Biochemist: The target is RcnR, a transcriptional repressor that maintains nickel and cobalt homeostasis, from the Parcubacteria group.

Target sequence: MENKKKSCPEKLLNRVSRIEGQVRGLKKMLESGSGDCNKVIAQVLAVREAVASLGAEILQEELVCKISDRKKIDEKQILKLLKMR

Starting minibinder: SLRRFLARILRELRRSFRRRAERVVRIAAELGVPDPDGVAARLSASQNRILNDFESRIASALRRS

Folding the sequences together gives this model.
Amino acid sequence: MENKKKSCPEKLLNRVSRIEGQVRGLKKMLESGSGDCNKVIAQVLAVREAVASLGAEILQEELVCKISDRKKIDEKQILKLLKMR
Amino acid sequence: SLRRFLARILRELRRSFRRRAERVVRIAAELGVPDPDGVAARLSASQNRILNDFESRIASALRRS
């Protein structure tokens, strides 16, 4: 168990790396000028879905950590974050 | 109670994921992106994996606490 020096699971970092790749692909489409509008929009939708999923996974890790450590959960803040999705 | 709150959170996440998936599939079909059935299948699989993992981890954490 990695203690106090890790705050994010490696799973979350892997998802961030995938999002970086998707955004880099979008940048290349725009730089080349070869992507049609529909393909660019589809890639934007894919990035949006990946970021939303990352948000849900971060919320999940926060809740699991608080429960495991018997820490208090700010329910109003969690519900507010959930509604922003 | 904590259990009721977490059950509400899971229910809201499932509802939010379903609404988002429906919107993405509708927009993808409207735009004519390739392989719309594949888009729907990948999205559903990804969402189910996240939601099932969340439910399992919460249940385990509650048993330990």

Structural biologist: Every structure and outcome here reflects a computational prediction of the interface, and none is a laboratory measurement.

Biochemist: What happens with D53->G and L62->N in the binder?

Structural biologist: Predicted binding weakens sharply, so the starting design remains our baseline. In helix 2, binder D53 had a salt bridge to target K11 and a hydrogen bond to Q60, while L62 grazed target I67. The variant cannot be placed reliably on the target, and neither mutation can be singled out.

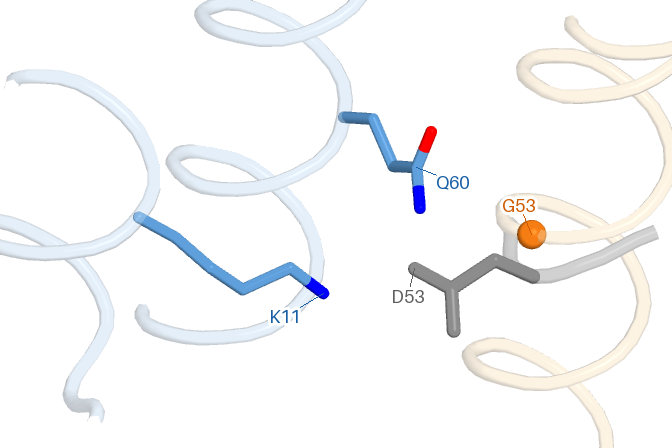
D53->G is shown with the old side chain in gray, the new residue in orange and target K11 and Q60 in blue. Each close-up shows one of several predicted models, with close polar atoms joined by dashes; the text follows the consensus of the predictions, so the two can differ.

Biochemist: How about R19->E, V24->N, D53->R and S65->A?

Structural biologist: The modelled interaction gets stronger, and all four carry forward. Binder R53 keeps the hydrogen bond to target Q60, despite lying near positive K11, while the other three new residues make little contact. The gain may come from elsewhere: binder Q47 and R57 now hydrogen-bond to target E49 and Q60, respectively, and L6 meets target L63.

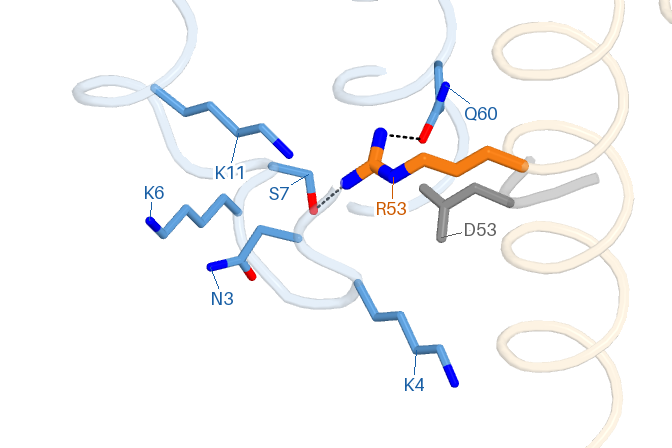
D53->R is shown with nearby target residues, including K11 and Q60.

Biochemist: And L10->M, A28->M, I58->V and S60->A?

Structural biologist: Expected binding is about the same, so the baseline stays. Binder M28 reaches target L45, but the shorter V58 gives up packing against target L63, perhaps an even trade. Binder positions 10 and 60 make no lasting contact.

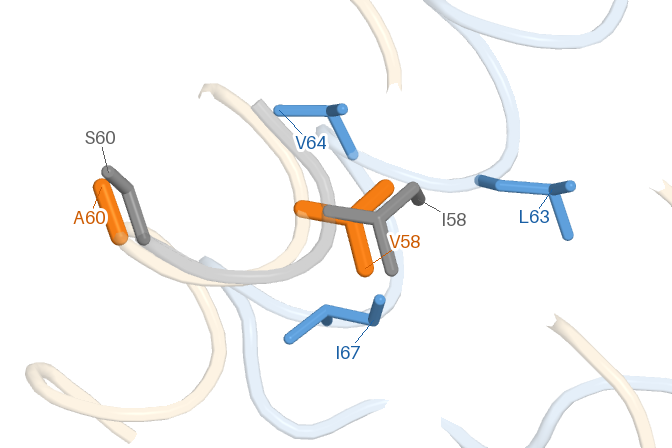
I58->V and S60->A appear with target L63, V64 and I67.

Biochemist: What does F5->R do alone?

Structural biologist: It is predicted to weaken binding. In helix 1, the binder's phenylalanine lies against target E75, I78 and L79. Arginine forms a salt bridge with E75 but leaves the other two, suggesting that a charge pair cannot replace the ring's coverage of this hydrophobic patch.

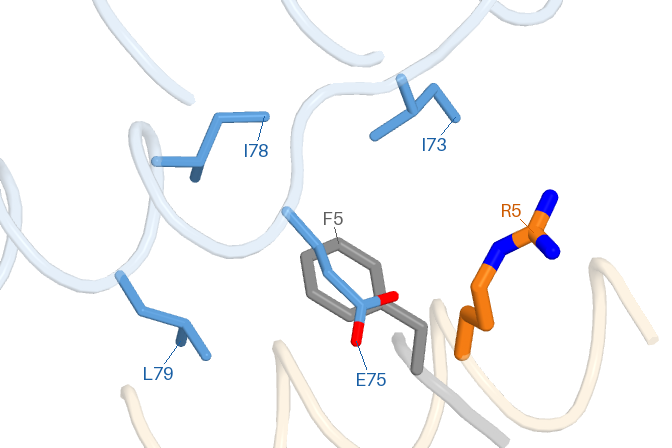
F5->R is shown beside target I73, E75, I78 and L79.

Biochemist: What about F5->L, E12->R, N24->L and S44->I?

Structural biologist: This variant is expected to be a much weaker binder. In the baseline, F5 covers that patch, E12 rests on target L82, and binder positions 24 and 44 touch little or nothing. No dependable bound arrangement emerges afterward, so the contacts cannot identify the cause.

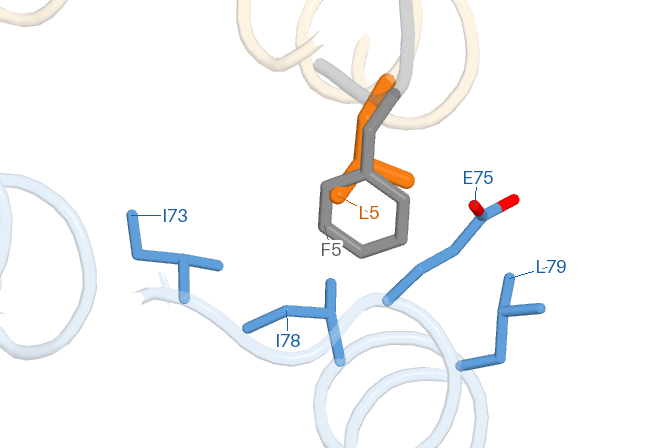
F5->L appears with target I73, E75, I78 and L79.

Biochemist: How does L43->T fare?

Structural biologist: It is predicted to strengthen binding and joins the baseline. Both side chains sit in helix 2 against target E49, and a smaller, polar threonine may suit that charged neighbor better. Binder F17 also gains target A52, and L31 gains a backbone hydrogen bond with target N38, although L6 and E12 lose some packing.

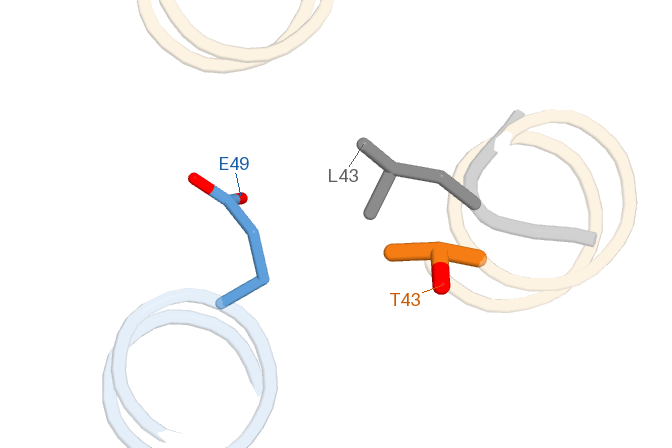
L43->T is shown beside target E49, with the old binder laid onto the new pose.

Biochemist: What follows from L13->D, L31->M, R53->D and A65->I?

Structural biologist: The modelled interaction gets weaker. Binder position 13 trades hydrophobic contact with target L82 for a hydrogen bond to Q60, and M31 loses target N38. Binder D53 pairs with target K11 but gives up Q60 and E61. New packing by I65 on target I67 and R70 apparently does not compensate.

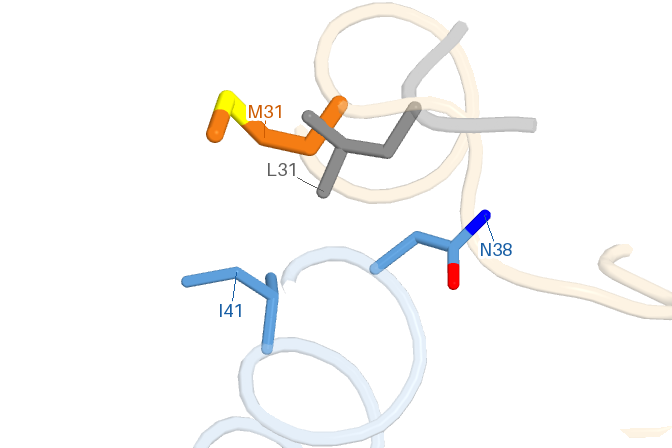
L31->M is drawn with target N38 and I41.

Biochemist: And A59->S by itself?

Structural biologist: Predicted binding weakens. Neither residue holds a contact with the target, so there is no direct explanation. Serine favors helices less than alanine and might unsettle helix 2. Elsewhere, binder F17 slips off target A52, and N24 off target L45.

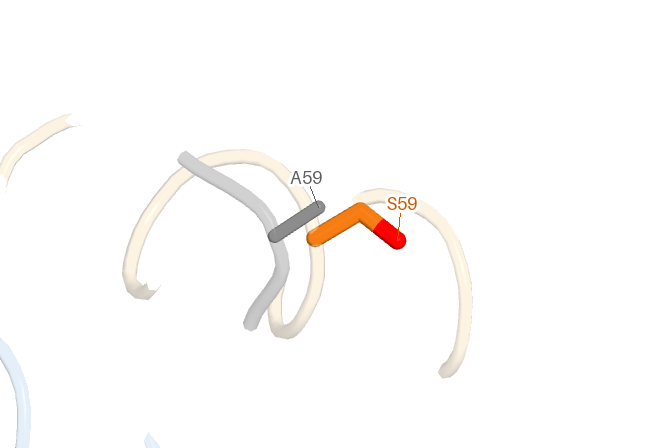
A59->S is shown with no target residue close enough to draw.

Biochemist: What about L31->R, S46->R, R53->Y and R57->A?

Structural biologist: Binding is expected to be far weaker. The mutations remove binder R53 and R57, which both bonded to target Q60 and E61. They also put positive charges where L31 met hydrophobic target I41 and S46 brushed positive target R15. Any of these could hurt, but the new complex is too uncertain to say which.

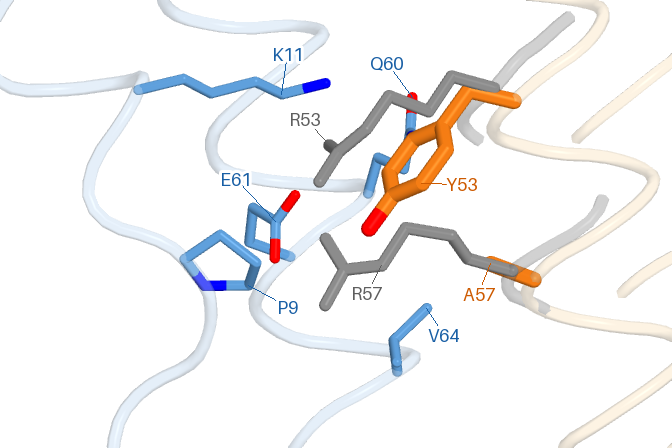
R53->Y and R57->A appear with target P9, K11, Q60, E61 and V64.

Biochemist: How do R53->D and I58->V do together?

Structural biologist: They greatly weaken the modelled interaction. Binder D53 still hydrogen-bonds to target Q60 but loses the salt bridge to E61, and V58 only skims target V64. The charge reversal is a plausible cause, given the acidic partner, though this pair does not isolate it.

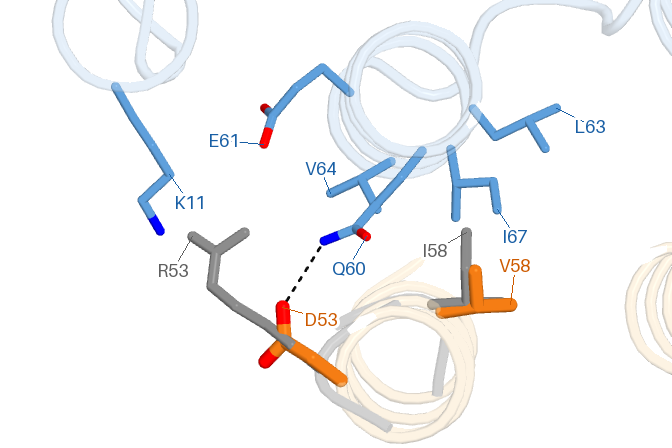
R53->D and I58->V are shown with target residues including K11, Q60, E61 and V64.

Biochemist: And I50->V with A61->S?

Structural biologist: Computed binding falls steeply. Binder I50, in helix 2, spans target R15, S53 and E57, whereas valine scarcely reaches E57. S61 keeps alanine's contact with target I67 but brings a hydroxyl to a hydrophobic surface. Lost packing and mismatched polarity may both matter.

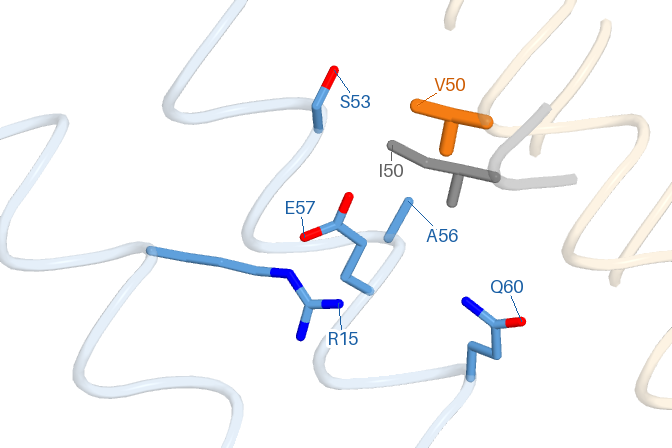
I50->V is drawn with target R15, S53, A56, E57 and Q60.

Biochemist: What comes of L6->I, F17->D, R20->K and L31->H?

Structural biologist: A much weaker binder is predicted. Binder F17 covered target A52 and A56, small side chains that leave room for a ring, while aspartate pairs with target R85 instead. Uncovering them may be costly, though H31 also loses target N38. Binder K20 preserves the salt bridge to target E49, and I6 settles against target I67.

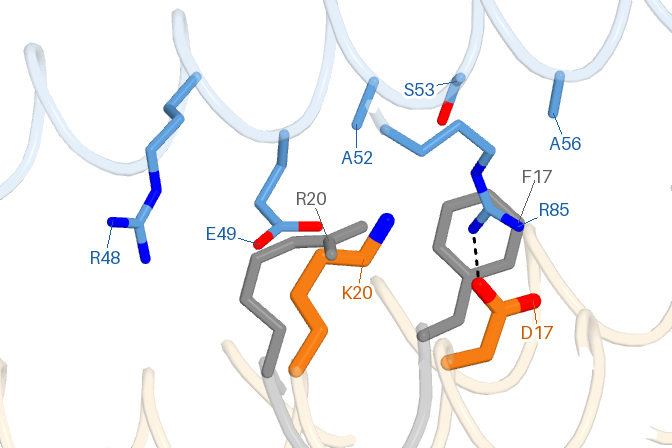
R20->K and F17->D appear with target residues including E49, A52, A56 and R85.

Biochemist: How about R8->T, L13->M, R20->L and A65->L?

Structural biologist: The modelled interaction becomes far weaker. Binder L20 cannot keep arginine's salt bridge to target E49, T8 nearly lets go of target L79, and Q47 loses its hydrogen bonds to target E49 and S53. Binder M13 and L65 add packing, which seems a poor substitute for those polar links.

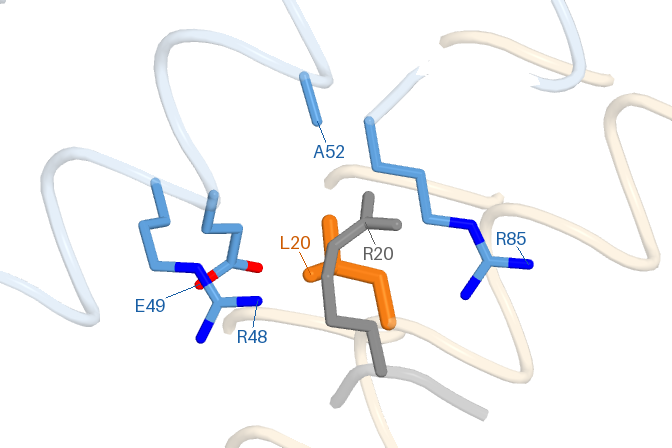
R20->L is shown beside target R48, E49, A52 and R85.

Biochemist: What do F5->L, L31->A, I50->V and F54->Q do?

Structural biologist: They are predicted to weaken binding greatly. Binder L5 loses target I78 and L79, A31 keeps only target I41, and V50 only target E57. Binder Q54 hydrogen-bonds to the backbone of target A56 but abandons the ring's contact with L63. Packing thins at several sites at once, so the blame cannot be assigned.

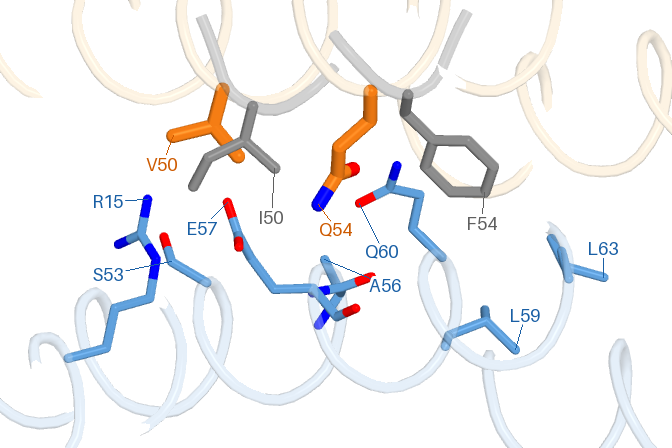
I50->V and F54->Q appear with target residues including A56, E57, Q60 and L63.

Biochemist: And T43->V with I58->Q?

Structural biologist: This is expected to be a weaker binder. V43 still touches target E49 but lacks threonine's hydroxyl, while binder position 58 leaves target V64 to hydrogen-bond with Q60. That would fit a preference for polarity at 43 and a hydrophobic residue at 58, although the effects are not separated.

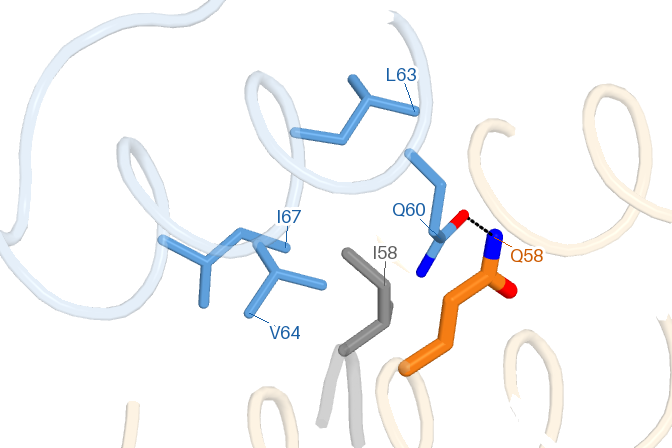
I58->Q is drawn with target Q60, L63, V64 and I67.

Biochemist: What about A28->M with I58->V?

Structural biologist: Predicted binding strengthens, making this the baseline. Binder M28 lightly touches target L45, which alanine did not reach, while V58 loosens against target V64 and grazes I67. These contacts do not explain the gain. Both mutations were in an earlier neutral variant, so their value seems to depend on the surrounding sequence.

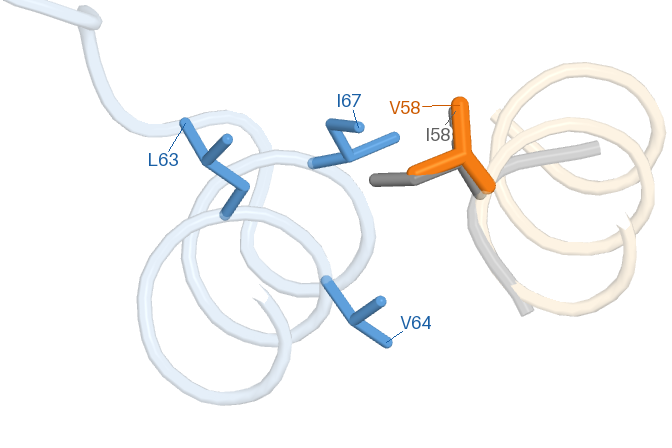
I58->V is shown beside target L63, V64 and I67.

Biochemist: How do L10->M, S16->N, R23->E and L31->A fare?

Structural biologist: The modelled interaction gets stronger, and these helix 1 mutations are all kept. Where serine only brushed target R85, binder N16 hydrogen-bonds to the backbone of target L82. E23 replaces a positive charge near target R48, probably easing repulsion. Binder A31 still meets target I41, while G32 takes over the backbone hydrogen bond with target N38. Binder M10 makes no persistent contact.

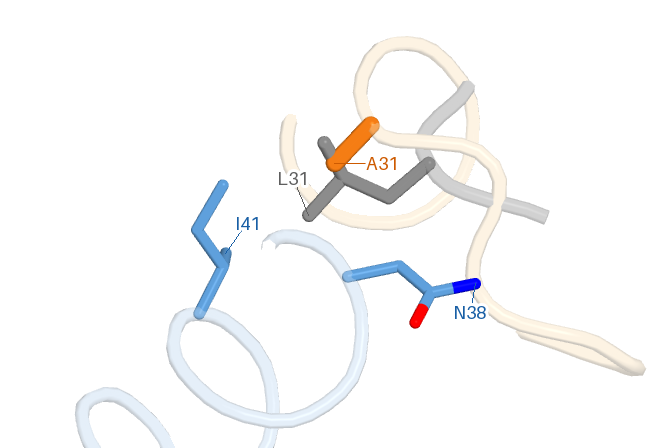
L31->A appears with target N38 and I41.

Biochemist: What happens with F17->R and N24->K?

Structural biologist: Expected binding drops sharply. Binder R17 leaves target A52 and A56 without finding another partner. K24 forms a salt bridge with target E49 but loses L45, and binder R20 loses its own bridge to E49. The lysine may simply displace an existing partner while the ring's packing disappears.

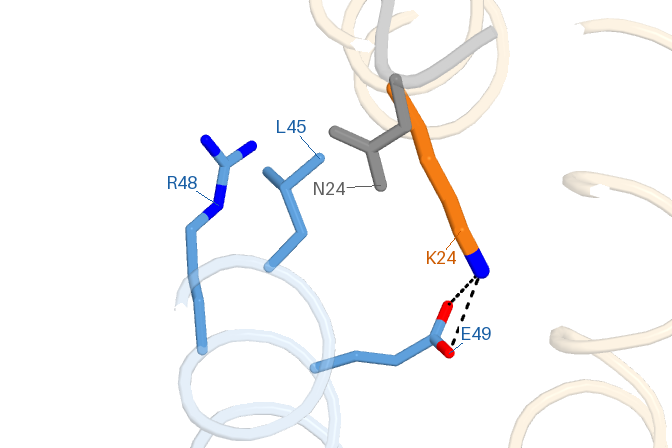
N24->K is drawn with target L45, R48 and E49.

Biochemist: And F5->L with S44->I?

Structural biologist: Predicted binding is essentially unchanged, so the baseline stands. Binder L5 keeps target E75 but loses I78 and L79, and position 44 stays off the interface. New contacts from binder L2 to target I73 and V58 to target L63 may compensate, so the ring appears dispensable here.

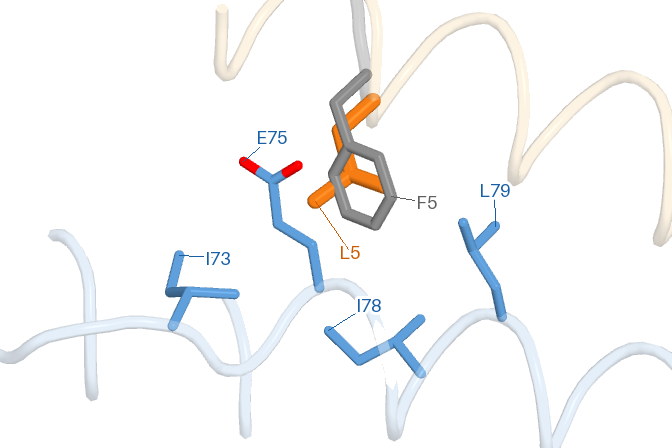
F5->L is shown with target I73, E75, I78 and L79.

Biochemist: Which design comes out best overall?

Structural biologist: The current baseline, which is predicted to bind far more strongly than the start. It carries L10->M, S16->N, R19->E, R23->E, V24->N, A28->M, L31->A, L43->T, D53->R, I58->V and S65->A.

Final sequence: SLRRFLARIMRELRRNFRERAEENVRIMAEAGVPDPDGVAARTSASQNRILNRFESRVASALRRA

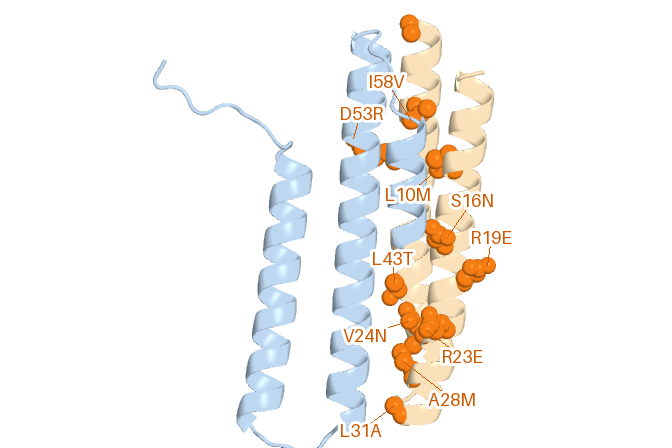
The final complex shows the target in pale blue and the binder in pale orange, with side chains that differ from the start as orange spheres.

Biochemist: So what does this target want from a binder?

Structural biologist: The predictions favor hydrophobic packing along both helices. Binder F5, I9 and L13 cover the target's I78, L79 and L82 patch, with leucine tolerated at position 5 in one setting. F17 lies over target A52 and A56, I50 against target S53 and E57, and F54 against target L59 and L63. Every variant that changes binder position 17, 50 or 54 fares much worse, though always alongside other mutations.

Around that packing, the predictions favor matched polar partners. Target E49 takes a salt bridge from binder R20 and hydrogen bonds from N24 and Q47, and prefers threonine to leucine at binder position 43, the only gain traced to a single mutation. Binder arginines at 53 and 57 suit target Q60 and E61. Asparagine at 16 reaches the target's backbone, and glutamates at 19 and 23 complement target R85 and R48, although each arrived within a group.

The predictions argue against arginine at binder position 5, charge at 17, a return to aspartate at 53 and serine at 59. More broadly, they disfavor giving up hydrophobic coverage in exchange for a new salt bridge or hydrogen bond.